How does a small helical protein hold a surface that is greasy in one place and charged in the next? Our target, a RimJ/RimL family N-acetyltransferase from Nocardioides aurantiacus, poses that problem, with leucines and valines near acidic and basic side chains that need polar partners or water. Nothing here has been measured: every structure and every effect on binding is a computational prediction.

The target sequence: MADLDGVPWPPAPIRTPRLLLRRPAASDRDGVIELLCSEAATRYLGGPQSRADLSLTLPQGPTGRPGVFTIEANRQFVGTVSFDRRDASRPGHVRASGLEIEVSYAVLPDELGNGYGAEALAGALGWVAQVMPREPVVLCTQTANRASMRVAEQAGFLEVARFEEFDAEQWFGVRQPEGATA

The starting binder: MDELEKEILELAKKYLKISPFLALFIISKILDELEKDPELREKAKRIREKVYEYFKKHVPSGIMGVIAFFY

Computed backbone of the complex, before any changes:
Amino acid sequence: MADLDGVPWPPAPIRTPRLLLRRPAASDRDGVIELLCSEAATRYLGGPQSRADLSLTLPQGPTGRPGVFTIEANRQFVGTVSFDRRDASRPGHVRASGLEIEVSYAVLPDELGNGYGAEALAGALGWVAQVMPREPVVLCTQTANRASMRVAEQAGFLEVARFEEFDAEQWFGVRQPEGATA
Amino acid sequence: MDELEKEILELAKKYLKISPFLALFIISKILDELEKDPELREKAKRIREKVYEYFKKHVPSGIMGVIAFFY
């Protein structure tokens, strides 16, 4: 059962000025390996992985799980952006029942200076606001990852908590749906 | 309780401590083989989702987004 109940999957690709957010394809595998092998892209995700190990262990193609997009620019893999429901047993929630829509993204290091992360996140949030208009969206990243916090703030996330998880202090923010005012 | 499910979840827990990608590789190989048997296919799909939910509890969201690509 998809964690994005009631949302047709896959959606039409999401277009931004420079990016296409599309369903994953088997041809993305090499880009994902490059992403996971990148020290810069994984600095706050446990560090880079061995290319040889990933080549042996990653499946040949995606499973089609709802919520996962490839970020593409100029017909090239740039990274991923994904939505899932935040597990209720983890810290960091904006409602008692948990299970908030959570977004995460990762972008190749050659693209980090181009604003693609921020642009991709904004496009994805625009889409989720259309298909799940009453859902807040949450994002969690290490406080050491200042670039990620800046991108989240630019996309309208406001900090609601900090806590220890995975041996690091985490920043936890929420983006309220449009029309939700205090 | 399904003993096969329990053993696969324990394997997932064990290998996740080493690497989420190693865990993904090993568990996916087992589940892919089980899915070839029509009598086990639905059970294997349920176990896959339970392993996925276990990962969501114990893997940082940024890594979980990449795991969701393949799993």
């Amino acid at each position: 059962m998809a964690d994005l109940d009631g949302v047709p999957w896959p959606p039409a690709p999401i277009r931004t000025p420079r990016l296409l957010l599309r369903r994953p394809a088997a041809s993305d595998r090499d880009g994902v390996i490059e992403l996971l092998c990148s020290e810069a892209a994984t600095r706050y995700l446990g560090g880079p992985q061995s290319r040889a190990d990933l080549s042996l262990t990653l499946p040949q193609g995606p499973t089609g799980r709802p919520g996962v997009f490839t970020i593409e620019a100029n017909r090239q893999f740039v990274g991923t952006v994904s939505f899932d429901r935040r597990d209720a047993s983890r810290p960091g929630h904006v409602r008692a029942s948990g299970l908030e829509i959570e977004v995460s993204y990762a972008v190749l290091p050659d693209e980090l200076g181009n604003g693609y992360g921020a642009e991709a996140l904004a496009g994805a949030l625009g889409w989720v606001a259309q298909v799940m208009p009453r859902e807040p969206v949450v994002l969690c990243t290490q406080t050491a990852n200042r670039a990620s916090m800046r991108v989240a703030e630019q996309a309208g996330f406001l900090e609601v908590a900090r806590f220890e998880e995975f041996d690091a202090e985490q920043w936890f923010g929420v983006r309220q749906p449009e029309g939700a005012t205090a | 309780m399904d003993e096969l499910e329990k053993e696969i979840l324990e394997l997932a827990k064990k290998y996740l401590k080493i690497s989420p990608f190693l865990a993904l590789f090993i568990i996916s190989k087992i589940l892919d083989e089980l899915e070839k048997d029509p009598e086990l296919r639905e059970k294997a799909k349920r176990i896959r989702e339970k392993v996925y939910e276990y990962f969501k509890k114990h893997v940082p969201s940024g890594i979980m987004g990449v795991i969701a690509f393949f799993y």

Each design is compared with the incumbent, the best binder so far. Substitutions are always in the binder, and the residues they touch belong to the target.

We begin with P60F and G65Y. The loop proline rests on target F166, while the glycine, in the fourth helix, grazes V68, S82 and S104. Predicted binding is greatly reduced. The pose shifts, F60 meeting target Q49 and Y65 meeting M1, and binder S61 loses its hydrogen bond to R90. Two rings probably cannot fit the original arrangement.

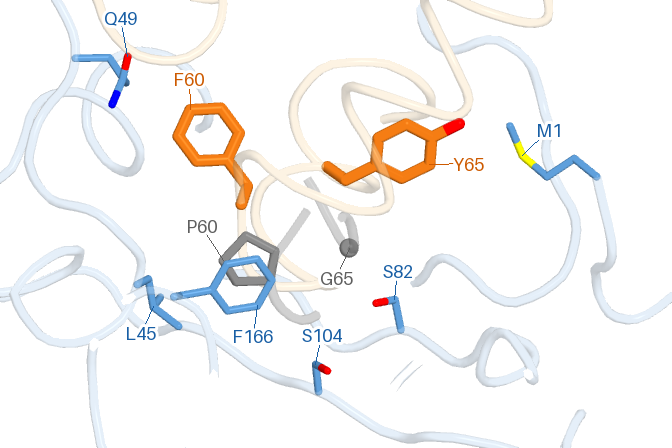
P60F and G65Y near target M1, Q49, S104 and F166, with old side chains gray, new ones orange and target residues blue. The close-ups each come from a single predicted structure, whose polar contacts are dashed; the text counts only contacts that most of the models share.

Next come S19N, in a loop that brushes target Q49, and V66I, in the fourth helix against L36. The pair is predicted to be helpful and gives us a new incumbent. N19 hydrogen-bonds to Q49, and I66 reaches A106 as well as L36. Either the longer amide or the fuller hydrophobic packing could be responsible.

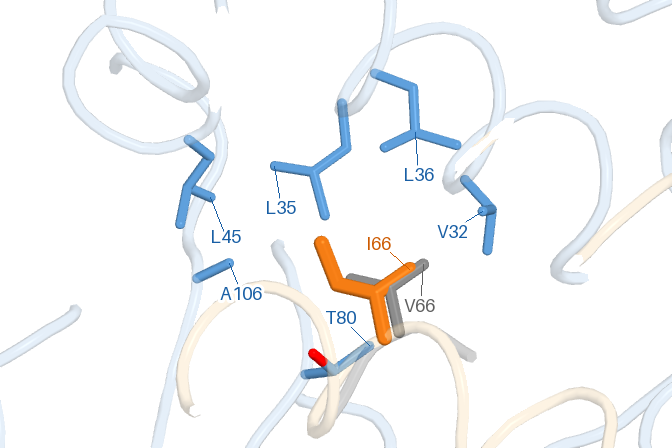
V66I among target V32, L35, L36 and A106.

Now take K56L, K57L, P60V and F69E. The third-helix lysines form salt bridges with target D84 and D87, P60 lies on F166, and F69 sits in a largely nonpolar patch including P24, V32, P62 and V68. Predicted binding is sharply reduced. In the altered pose, L57 touches D87, but L56 has no stable partner and V60 and E69 make only glancing contact. Removing salt bridges and offering a carboxylate to a greasy patch are both plausible costs.

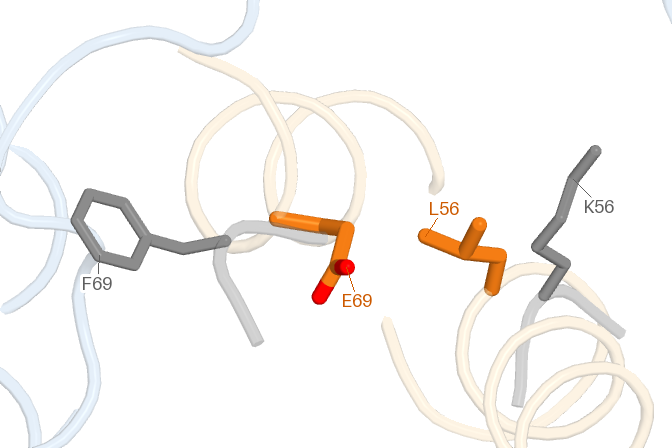
F69E and K56L, with the old binder laid onto the new pose and no target residue close enough to draw.

Y52V and E53Y alter neighbors in the third helix. Y52 lies against target R65 and hydrogen-bonds to D84, while E53 sits near the like charge of D87. Predicted binding is essentially unchanged, so the incumbent stays. V52 loses contact, but Y53 hydrogen-bonds to D87, and the gain may offset the loss.

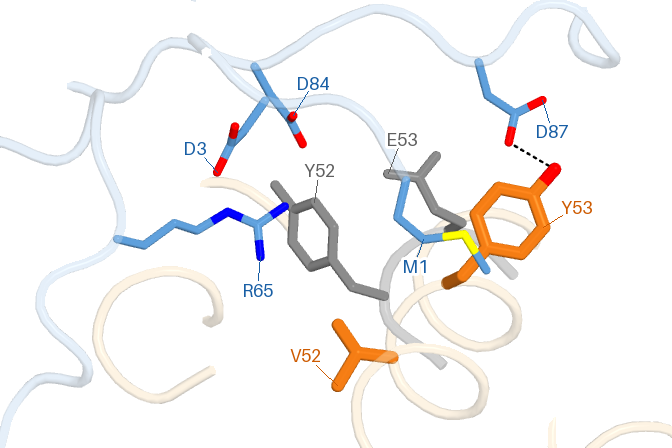
E53Y and Y52V near target R65, D84 and D87.

Consider K29R with F69I. The second-helix lysine touches target T57 and hydrogen-bonds to the L56 backbone, and F69 occupies its nonpolar patch. Here predicted binding is improved, and both substitutions carry forward. R29 lies on target T57 and P59, while I69 keeps P24, V68, T80 and the backbone hydrogen bond to T63. A smaller hydrophobe may seat the helix better, although the arginine could also contribute.

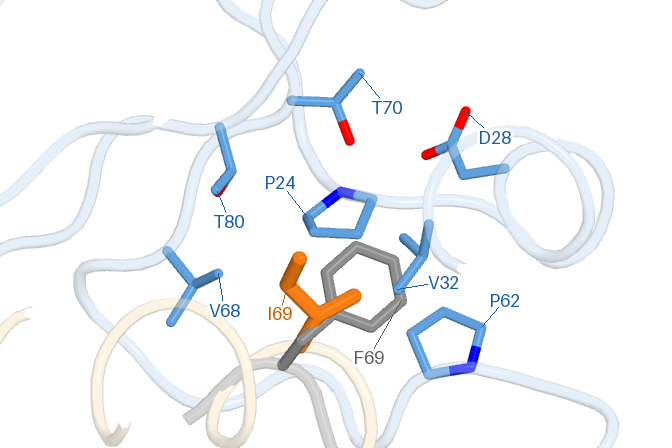
F69I with target P24, V32, P62, V68 and T80.

F21V and V59I follow. F21, in the second helix, covers target L36 and Q49, and the loop valine skims R90 and F166. The combination is predicted to be harmless, but is not kept. V21 retains only Q49, and I59 remains peripheral, suggesting that the ring at 21 is dispensable.

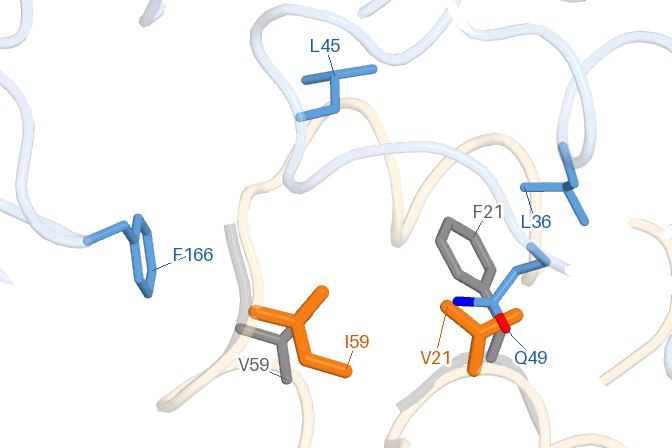
F21V and V59I near target L36, Q49 and F166.

The next design combines F25G, R29K, E33K and Y71L. F25 spreads across target L36, L54, T57, L58 and P59, and R29 touches T57 and P59. E33 has no lasting partner, and the terminal Y71 bonds through its backbone to R65. The set is predicted to be helpful and becomes the incumbent. G25 and K29 hardly reach the target, K33 stays free, and L71 keeps the backbone bond. Binder F21 gains L54 and binder L24 gains P59, so perhaps the second helix settles differently without the ring. The contacts alone do not explain the improvement.

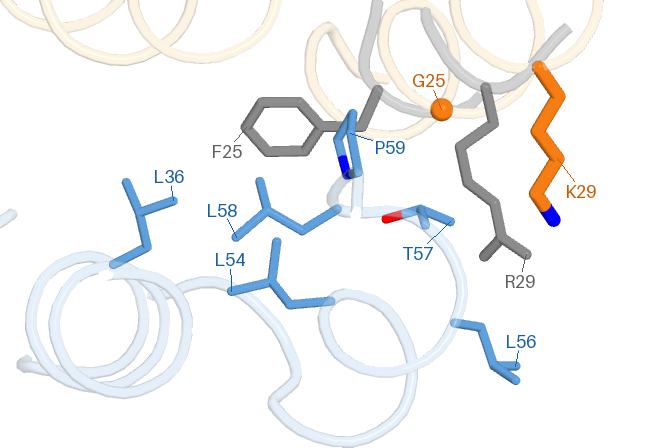
F25G and R29K beside target L36, L54, L56, T57 and P59.

We turn to R48W and S61Y. R48, in the third helix, grazes target T63 and R65. S61, starting the fourth, hydrogen-bonds to R90, E102 and S104. This pair is predicted to be very harmful. W48 stays marginal, while Y61 lies along the target strands and bonds to the backbone of F83 and D84, giving up the R90 and E102 bonds. Those new contacts probably cannot replace a compact polar network.

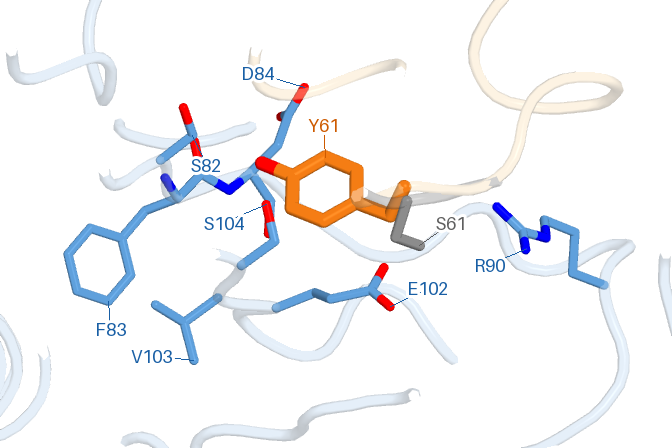
S61Y among target F83, D84, R90, E102 and S104.

Then we have F21L, K57P, G65I and F70Y. F21 touches target L36, Q49 and L54, K57 touches D87, G65 bonds through its backbone to S82, and F70 nestles against V32, L58, P59 and G61. Predicted binding is about unchanged, and we keep the incumbent. L21, P57 and Y70 preserve most of the old contacts, while I65 finds T80, S104, Y105 and A106. Position 65 can apparently accept an aliphatic side chain, at least in this company.

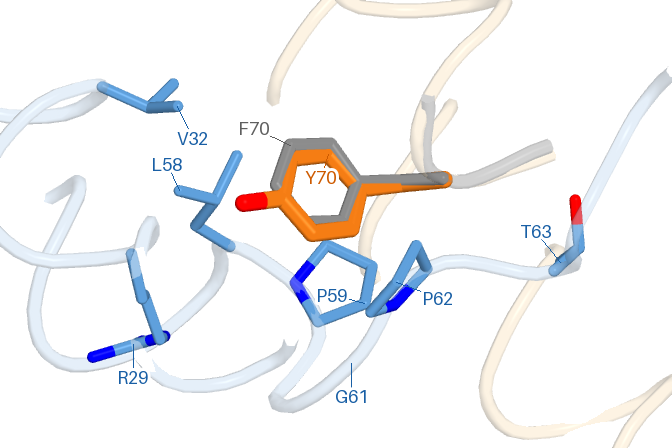
F70Y against target V32, L58, P59, G61 and P62.

What about H58I, V59W, S61Q and A68Y? H58 and V59 skim target F166, S61 holds its polar network, and A68 brushes T63, R65 and V68. Predicted binding is reduced. I58 and W59 add little, while Q61 and Y68 both hydrogen-bond to D84. The serine's bonds to R90 and E102 disappear, as does binder Y52's bond to D84, so the newcomers may merely displace useful interactions.

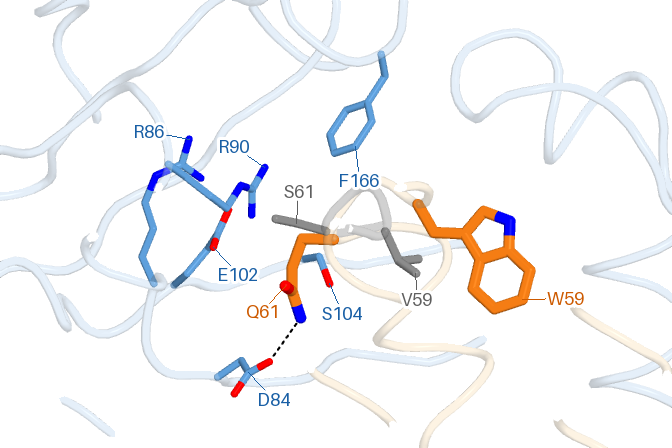
S61Q and V59W near target D84, R90, E102, S104 and F166.

L22Q, L24K, K29G and L71Q come together. L22 and K29 lightly touch target T57 and L56 respectively, L24 rests on P59, and L71 makes the backbone bond to R65. The design is predicted to be strongly harmful. Q22 only grazes D53, G29 touches nothing steadily, and both the P59 packing and the terminal bond are lost. Those losses may matter, and another glycine could also loosen the second helix.

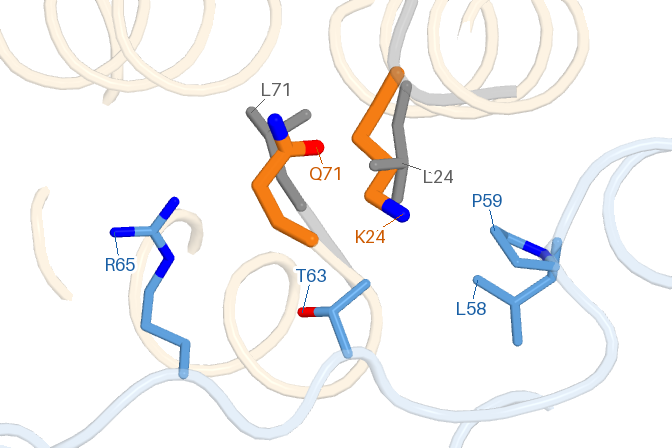
L71Q and L24K near target L58, P59, T63 and R65.

G65R and I69S both lie in the fourth helix, where the glycine bonds to target S82 and the isoleucine contacts P24, P62 and V68. For this pair, predicted binding is reduced. The new arginine lies on S104 without a salt bridge, and S69 keeps only the backbone bond to T63. As with glutamate earlier, a polar residue at 69 likely leaves the patch poorly covered.

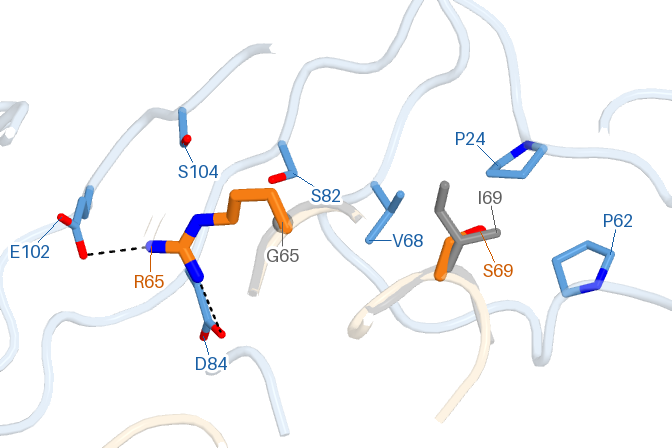
I69S and G65R with target P24, P62, V68, S82 and S104.

Now K56R joins G65Y. K56 pairs with target D84 and hydrogen-bonds to R85 and R90, while G65 again starts against S82. Together they are predicted to be harmful. R56 forms salt bridges with D3 and D84 but drops the hydrogen bonds, and Y65 presses on T80, S104 and A106. Keeping the charge may not suffice, or the ring may be too bulky.

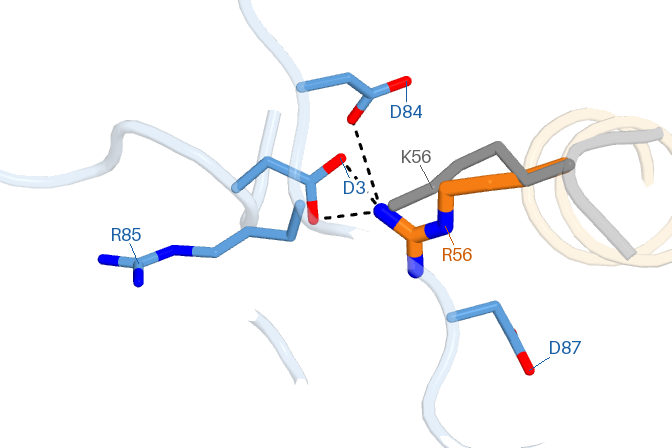
K56R near target D3, D84, R85 and D87.

With L22F and E49Q, we change a leucine that brushes target T57 and a third-helix glutamate that touches M1 and pairs with R65. These are predicted to be harmless, though the incumbent stands. F22 finds D53, and the binder's new glutamine hydrogen-bonds to R65, so a neutral partner seems adequate there.

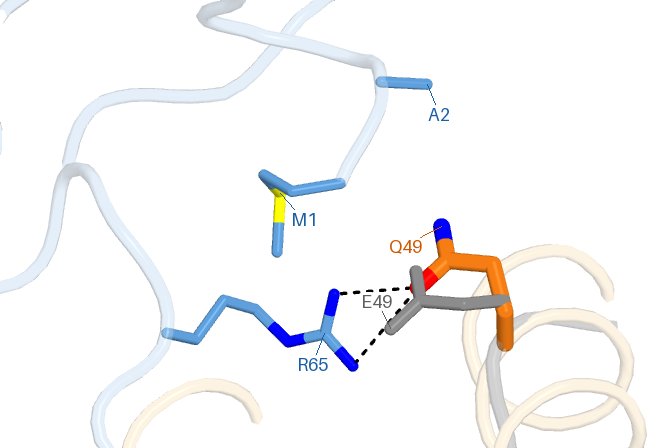
E49Q near target M1, A2 and R65.

Here are L24D, K56M, V59P and F70Y. L24 rests on target P59, K56 pairs with D84, V59 skims R90 and F166, and F70 sits against V32 and L58. Predicted binding is greatly reduced, and no reliable pose emerges, so we cannot read new contacts. Since Y70 was tolerated earlier, suspicion falls more on the other substitutions.

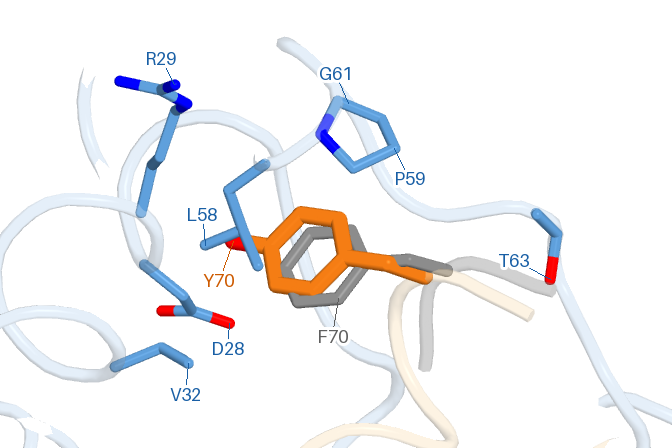
F70Y with target V32, L58, P59 and G61.

The best design overall is therefore the incumbent carrying S19N, F25G, E33K, V66I, F69I and Y71L, with position 29 back at lysine. Its interface is confidently modelled, and its predicted binding is much improved over the start.

Its sequence: MDELEKEILELAKKYLKINPFLALGIISKILDKLEKDPELREKAKRIREKVYEYFKKHVPSGIMGIIAIFL

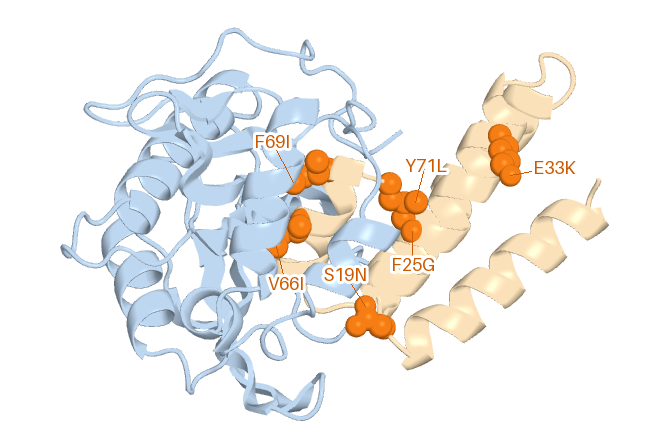
The final complex, with the target pale blue, the binder pale orange and side chains that differ from the start as orange spheres.

So what does this target want? The predictions favor a hydrophobic face on the binder's fourth helix: isoleucine at 66 against target L36, isoleucine at 69 against P24, P62 and V68, and an aromatic ring at 70 against V32 and L58. On the polar side, they favor a small serine at 61 for target R90 and E102, and lysine at 56 for D84. Proline at 60 on target F166, leucine at 24 on P59 and asparagine at 19 beside Q49 are worth retaining, while binder positions 21, 49 and 57 appear more forgiving.

The designs predicted to suffer suggest avoiding polar residues at 24 and 69, larger ones at 61, and tyrosine or arginine at 65. Each was tested alongside other substitutions, so these assignments remain inferences.